The target is probable pectate lyase 18 from Cryptomeria japonica.

Target sequence: MLLGHSDAYTEDVKMQVTVAFNHFGEGLVQRMPRCRHGYFHVVNNDYTHWEMYAIGGSANPTINSQGNRFLAPDYRFHKEVTKHQDSTEGNWRSVGDLILNGAFFTASGAKESSSYAKASSMAARPSSIVGSITASSGVLTCRKGSSC

Starting minibinder sequence: QRPRSIDVSLGEDEDEDLARRLARVLEALGLPRAGWTFPDEDGRDLYRVEFEPRDGRVEATVRNALGRPLDISPARARRLVRQAAERILEDLR

This is the structural model for those sequences.
């Protein structure tokens, strides 16, 4: 999922996108989403076993991650939720995210979660409802060697 | 000089049961680590609480997810750890 035109297309600074209630399942590689410029609310998604990373960004996007479930892959070098590409410095925050299997969210920016907390029209729901909405429970069974 | 992470014990009082329950759930699900993220009051920092099951209970670590030195009182760190454990248990079952 690519959001924004290019790093040089600065008119995208006005872009406001909500990515919500998605199941990003096993076999997805990266860019769930990829953000450039603008304001992004990533809320109540279920990420399972990404192959490289989950949320990517360049060109100083504002990213507000809330109420997501991040189940990292087993591969020790791909635990990162976030990928800051091309030395981007945007404001990236995570609030009430469930991180599992060594997943980690790397925050960035000087501060001011308020500057991007208003970029989305959707209020975050608790991460506890993500599993029931996305029906992703089979992922845990597969990790124990069971057939999916 | 402030550390970049602190270890927080849940082995006292009512928290010991919480620590053992979380360890049982993580072990049963084959999850070597689980965590939760919290903002500070001003949104300048982001705290990451992470649990690792060991010896029938969890060990908890608190960090600043921006990689900054940790500026948090022991009492607040303990409250965040308790809250994180409760949230994770709720979300996992």

Every structure and effect described here is a prediction from a structural model, plausible but never measured.

Do p.Ala34Met, p.Arg44Glu and p.Glu90Asn loosen the binder's predicted hold? Its Ala34 grazes target Ile99 and Leu100, Arg44 bonds through its backbone to target Arg93 and packs on Lys111, and Glu90 brushes target Ser128. Yes, the predicted hold is greatly reduced. No reliable pose emerges, so the cause cannot be traced.

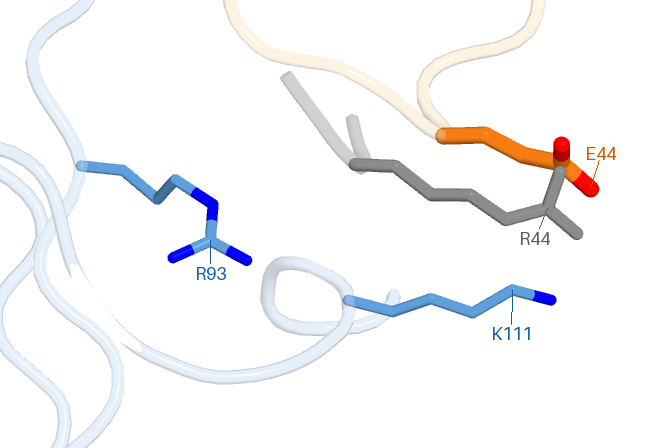
Here p.Arg44Glu is shown near target Arg93 and Lys111, with the old side chain gray, the new one orange and target residues blue. These views use one predicted model apiece and draw its polar contacts as dashes; a bond that most other predictions lack is treated as absent in the text.

Compare a variant carrying p.Pro32His, p.Pro39Trp and p.Ala65Phe with the parent, the best design so far: which is predicted to bind more tightly? The prolines rest on target Asn101 and Val95, respectively, and Ala65 skims target residues 105–107. The parent, by a wide predicted margin. The variant finds no convincing placement, perhaps because its loops lose two rigid prolines while taking on three aromatic side chains.

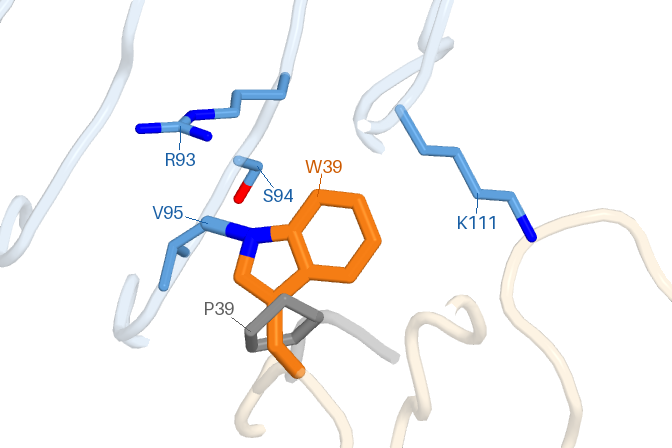
The p.Pro39Trp substitution is shown with target Arg93, Ser94, Val95 and Lys111.

Are p.Trp36Tyr and p.Glu90Arg an improvement? Trp36, in the binder's second strand, lies against target Gly96, Asp97 and Leu98, while helical Glu90 hardly reaches the target. Yes, a predicted improvement, and this becomes the parent. Tyr36 keeps the packing and adds a hydrogen bond to the Gly96 backbone, whereas Arg90 stays peripheral. A smaller ring with a hydroxyl may suit this strand, though neither substitution is tested alone.

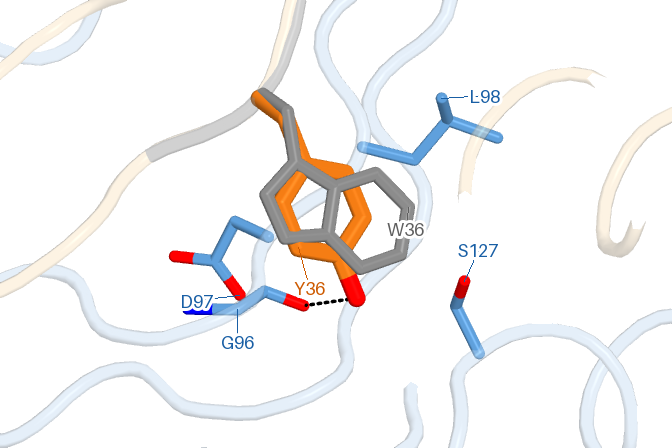
The p.Trp36Tyr substitution is shown with target Gly96, Asp97, Leu98 and Ser127.

Do p.Ala34Leu and p.Arg68Ser help, or are they a liability? Ala34 sits lightly by target Ile99 and Leu100, and the loop residue Arg68 just reaches target Gly109. They are a large predicted liability, leaving no dependable pose. Like methionine earlier, leucine may be too bulky at position 34.

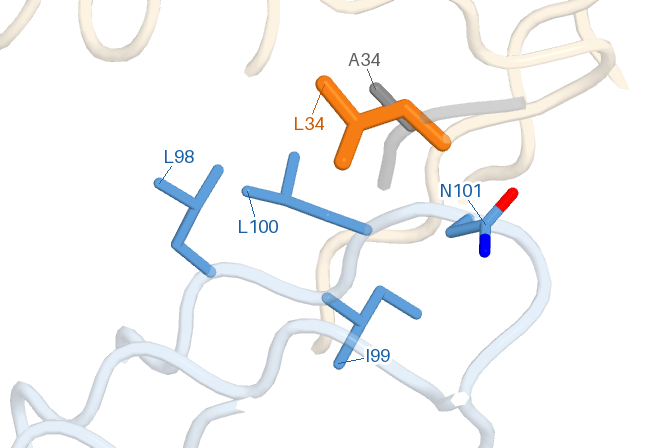
The p.Ala34Leu variant is laid onto the parent's pose beside target Leu98, Ile99, Leu100 and Asn101.

I hope you don't mind my asking, but do p.Arg48Phe, p.Pro74Glu and p.Arg93Gln weaken the modelled hold? Arg48, in the third strand, packs on target Ile99; the binder's Pro74 and Arg93 make no lasting contact. No, the predicted hold becomes much firmer, and all three carry forward. Phe48 meets target Ile99 and Phe104, and binder Thr37 also reaches Ile99, although Tyr36 loses its hydrogen bond. An aromatic ring plausibly suits this hydrophobic patch better than a charge, but the two distant substitutions may contribute.

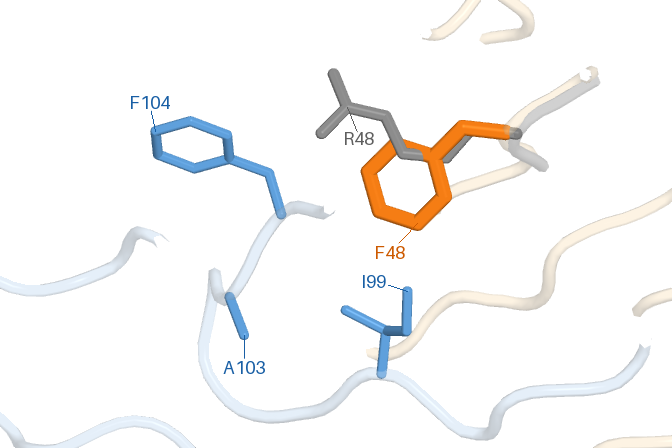
The p.Arg48Phe substitution is shown with target Ile99, Ala103 and Phe104.

Which is expected to bind more tightly, the parent or a variant with p.Tyr36Ile and p.Thr37Leu? Tyr36 covers target residues 96–98, while Thr37 hydrogen-bonds to Ser94, Gly96 and Asp97 and packs on Ser94 and Ile99. Neither; they look equivalent in the prediction, so the parent stays. Ile36 touches only Gly96. Leu37 keeps just the backbone pairing with Gly96 among its hydrogen bonds but extends its packing to target Phe105, which may offset the losses.

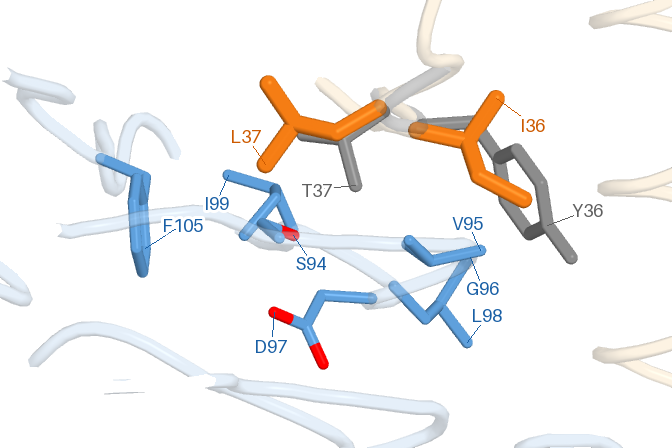
The p.Thr37Leu and p.Tyr36Ile substitutions are shown with target Ser94 through Ile99 and Phe105.

Would p.Gly35Ser, p.Thr37Phe and p.Ala65Val improve on the parent? Gly35 pairs backbone to backbone with target Ile99, as Ala65 now does with Ala107, and Thr37 bonds to target Ser94, Gly96 and Asp97. No, they are a long predicted step backward, with no trustworthy pose. All three add bulk where the backbones meet, so crowding is a reasonable guess.

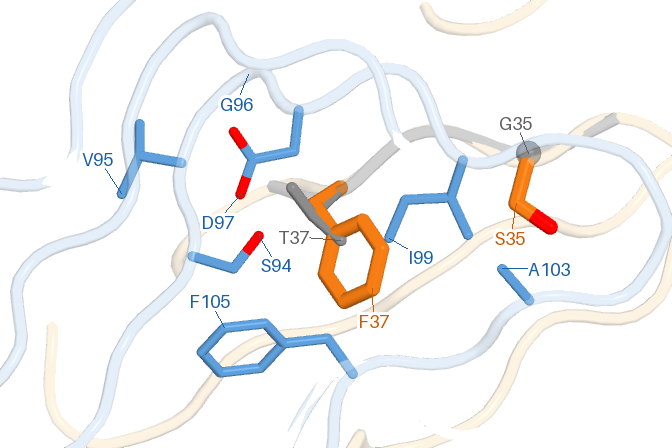
The variant with p.Thr37Phe and p.Gly35Ser is laid onto the parent's pose near target Ser94 through Asp97, Ile99, Ala103 and Phe105.

Are p.Gly35Ala and p.Asp91Glu a benefit or a liability? Gly35 pairs with target Ile99, and Asp91, on the second helix, hydrogen-bonds to target Ser127 and rests on Ser128. Neither; they are predicted to be neutral and are not kept. Ala35 preserves the pairing and Glu91 still bonds to Ser127, though binder Thr37 loses its Ile99 packing and its bond to the Ser94 backbone. A methyl group and a longer acid seem tolerable here.

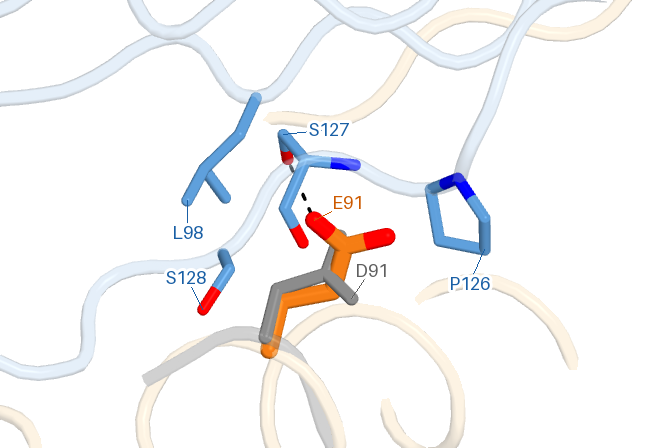
The p.Asp91Glu substitution is shown with target Leu98, Pro126, Ser127 and Ser128.

Does p.Gly35Ala reduce the computed hold when joined by p.Arg44Asp and p.Leu46Pro? Besides Gly35's pairing with target Ile99, the parent has Arg44's backbone bond to target Arg93 and Leu46's packing on Ser94 and Ala107. Yes, the predicted hold falls sharply. Ala35 still pairs, but Asp44 trades the bond for contact with Lys111, and Pro46 only grazes Ser94. Since Ala35 was just tolerated, suspicion falls on the loop, where an acid at 44 again accompanies a loss.

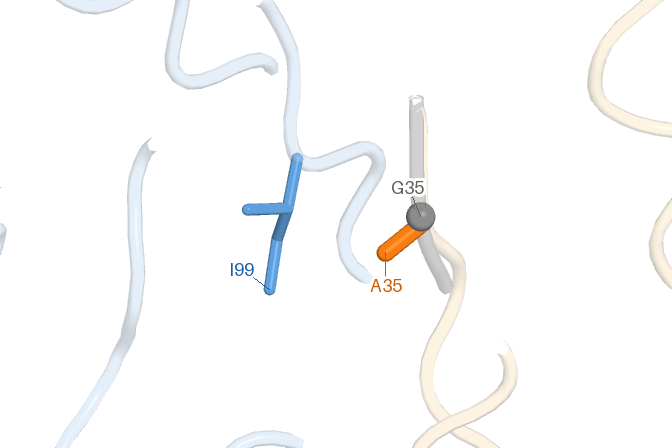
The p.Gly35Ala substitution is shown with target Ile99.

Set p.Arg33Ser and p.Tyr36Lys against the parent: which is predicted to hold more tightly? Arg33 pairs with the target's Asn101 backbone and packs on Gly102, and Tyr36 covers target residues 96–98. Neither; the predictions are about level, and the parent remains. Ser33 keeps the pairing and bonds to Gly102. Lys36 gives up packing on Asp97 and Leu98 but hydrogen-bonds to Gly96 and Ser127, so polar contacts may compensate for the missing ring.

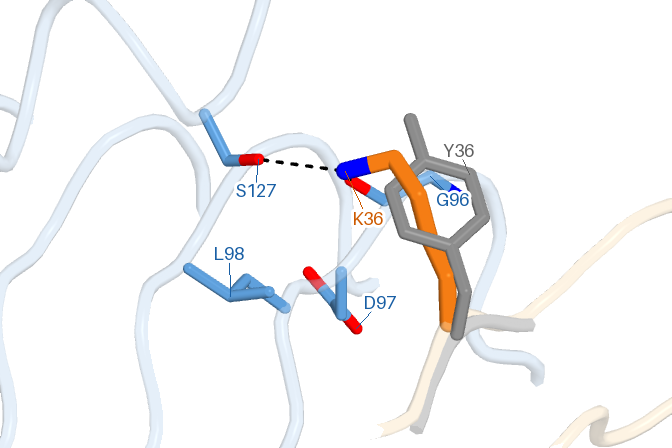
The p.Tyr36Lys substitution is shown with target Gly96, Asp97, Leu98 and Ser127.

Is a variant with p.Leu46Pro and p.Ala65Leu an improvement? Leu46 packs on target Ser94 and Ala107, and Ala65 pairs with the Ala107 backbone. Yes, predicted binding improves, making this the new parent. Leu65 takes over the packing on Ser94 and Ala107, Pro46 settles on Val95, and binder Tyr36 regains its bond to Gly96. The substitutions may cooperate, with leucine filling the place proline vacates; that support was absent when Pro46 appeared earlier.

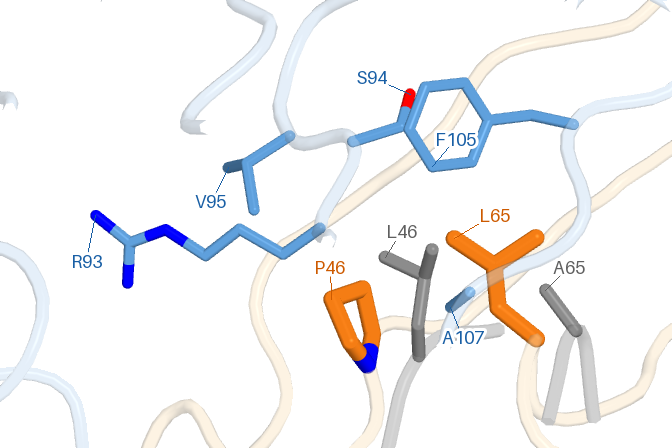
The p.Leu46Pro and p.Ala65Leu substitutions are shown with target Arg93, Ser94, Val95, Phe105 and Ala107.

Do p.Tyr36Leu and p.Thr37Val aid modelled binding or hinder it? Tyr36 bonds to target Gly96 and covers residues 96–98, while Thr37 bonds to Ser94, Gly96 and Asp97. They are predicted to hinder it severely. Leu36 touches only Gly96, and Val37 retains the backbone pairing but loses the side-chain hydrogen bonds. Unlike leucine at 37 earlier, valine gains no hydrophobic contact in return, which may explain the difference.

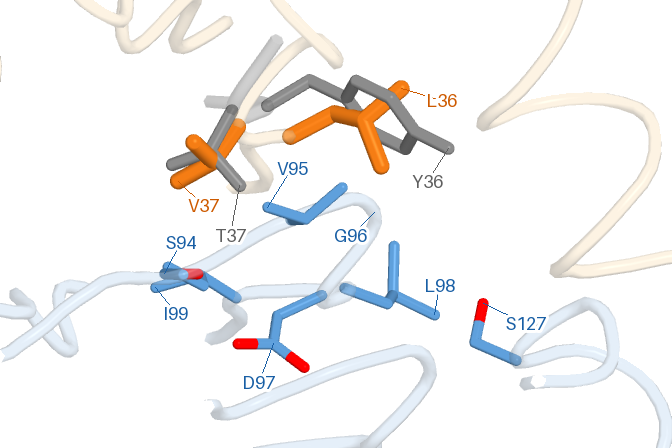
The p.Thr37Val and p.Tyr36Leu substitutions are shown with target Ser94 through Ile99 and Ser127.

Might p.Gly35Thr, p.Tyr36Val and p.Arg44Asp lessen the expected hold? Gly35 and Tyr36 line the target strand from Gly96 to Ile99, and Arg44 now lies along target residues 110–112, forming a salt bridge with Glu112. Yes, the predicted hold is far weaker, and no credible pose remains. Crowding at 35, a lost ring at 36 and an acid facing Glu112 could each contribute.

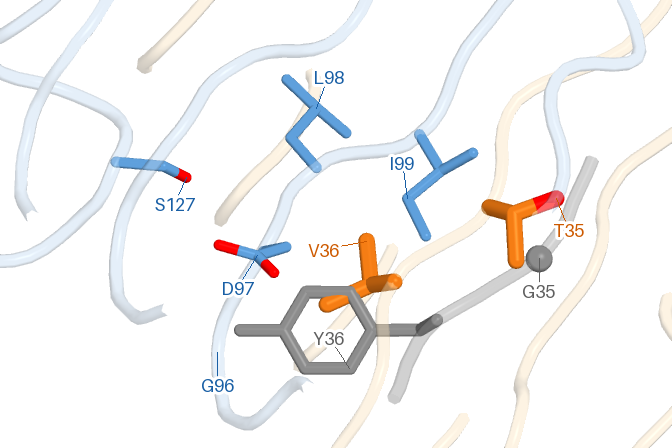
The p.Tyr36Val and p.Gly35Thr substitutions are shown with target Gly96 through Ile99 and Ser127.

Between the parent and a variant with p.Arg33Glu, p.Ala34Thr and p.Tyr36Leu, which is predicted to bind better? Arg33 meets target Asn101 and Gly102, Ala34 grazes Ile99 and Leu100, and Tyr36 spans residues 96–98. The prediction favors the parent. Glu33 adds backbone pairing with Gly102 and Thr34 packs on Leu100, but Leu36 again reaches only Gly96, and binder Asp91 loses contact with Leu98. Thinner coverage of Leu98, without adequate compensation, may be the cost.

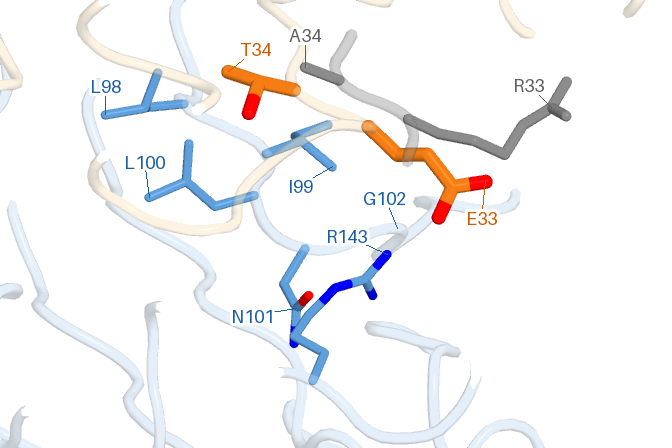
The p.Arg33Glu and p.Ala34Thr substitutions are shown with target Leu98 through Gly102 and Arg143.

Do p.Glu50Asp, p.Arg63Leu and p.Leu92Arg make a better predicted binder? Glu50 skims target Gly102 and Ala103, Arg63 has no steady contact, and Leu92 packs on target Leu100. No, they are a major predicted setback. None of the new residues engages the target steadily, and binder Tyr36 loses its Gly96 bond and Leu98 packing. A charge at 92 probably suits the hydrophobic Leu100 poorly.

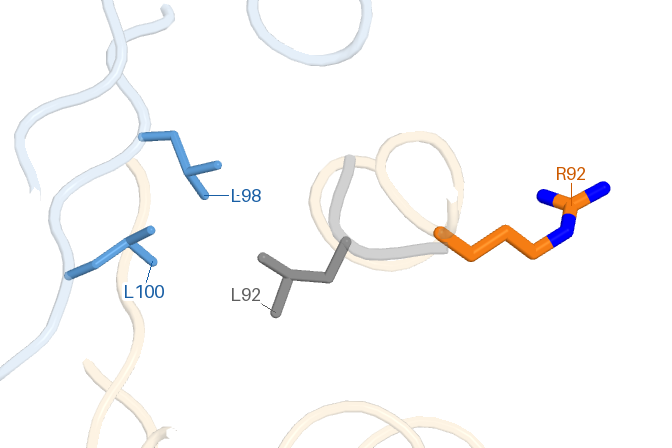
The p.Leu92Arg substitution is shown with target Leu98 and Leu100.

Are p.Leu31Glu, p.Thr37Asn and p.Leu65Pro an asset or a liability? Leu31 rests on target Asn101, Thr37 bonds to Ser94, Gly96 and Asp97, and Leu65 packs on Ser94 and Ala107. They are a heavy predicted liability. The pose shifts: Glu31 gains contacts with target Lys79 and Gly102, but Asn37 makes fewer hydrogen bonds, Pro65 disengages, and binder Ile88 leaves Leu98. Gains at the edge apparently cannot repay these central losses.

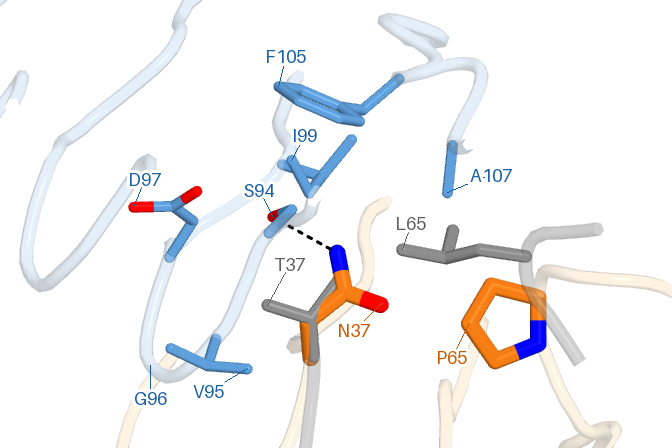
The p.Thr37Asn and p.Leu65Pro substitutions are shown with target Ser94 through Asp97, Ile99, Phe105 and Ala107.

And do p.Ala34Gly and p.Asp91Glu reduce the modelled hold? Ala34 grazes target Ile99 and Leu100, while Asp91 packs on Leu98 and bonds to Ser127 and Ser128. Yes, the predicted reduction is large. Gly34 keeps the light contact; Glu91 retains a Ser127 bond but loses Leu98 and the Ser128 bond, and binder Leu92 slips off Leu100. Because an earlier parent tolerated Glu91, glycine may be loosening the strand, though the contacts do not settle it.

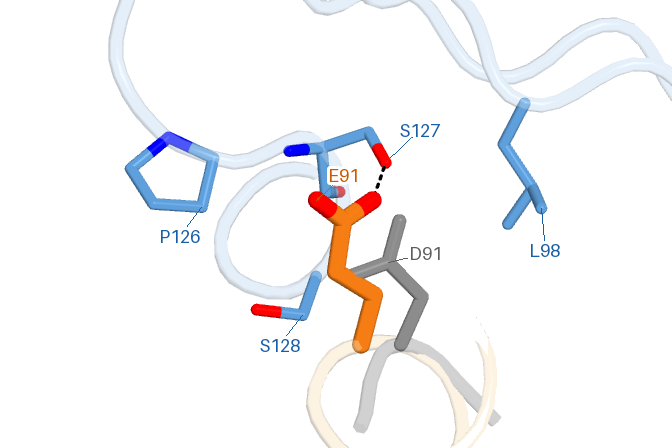
The p.Asp91Glu substitution is shown with target Leu98, Pro126, Ser127 and Ser128.

The best design overall carries p.Trp36Tyr, p.Leu46Pro, p.Arg48Phe, p.Ala65Leu, p.Pro74Glu, p.Glu90Arg and p.Arg93Gln. It has a confidently modelled interface and is predicted to bind far better than the starting design.

Final sequence: QRPRSIDVSLGEDEDEDLARRLARVLEALGLPRAGYTFPDEDGRDPYFVEFEPRDGRVEATVRNLLGRPLDISEARARRLVRQAAERILRDLQ

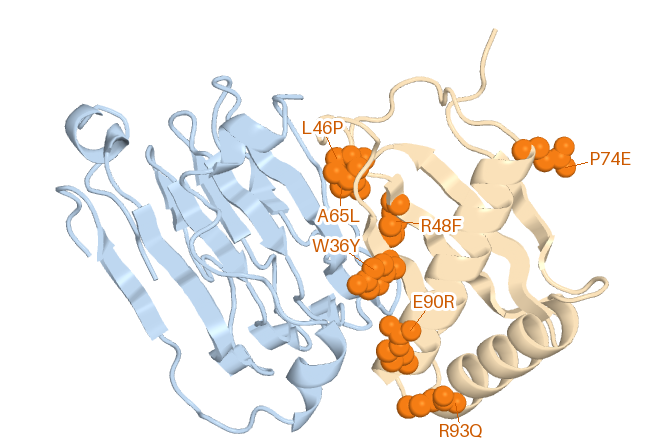
The whole final complex shows the target in pale blue, the binder in pale orange and side chains that differ from the start as orange spheres.

What, then, does this target want? The predictions favor a binder whose residues 33–37 pair backbones with the target between Gly96 and Asn101. On the binder, they favor alanine at 34, glycine or alanine at 35, tyrosine at 36 for packing and hydrogen bonding, and threonine at 37 for its bonds around target Ser94. Replacements at 36 and 37 break even only when new contacts appear.

Around that strand, the predictions favor hydrophobic side chains: Phe48 on target Ile99, Pro46 on Val95 together with Leu65 on Ser94 and Ala107, Ile88 on Leu98, and Leu92 on Leu100. Binder Arg44 supplies a positive charge for target Glu112, and Asp91 supplies hydrogen bonds to Ser127 and Ser128. The predictions disfavor bulk at 34 and 35, acids at 44, a charge at 92, and losing the hydroxyl at 37 without added packing, though each of these lessons comes from substitutions made in combination.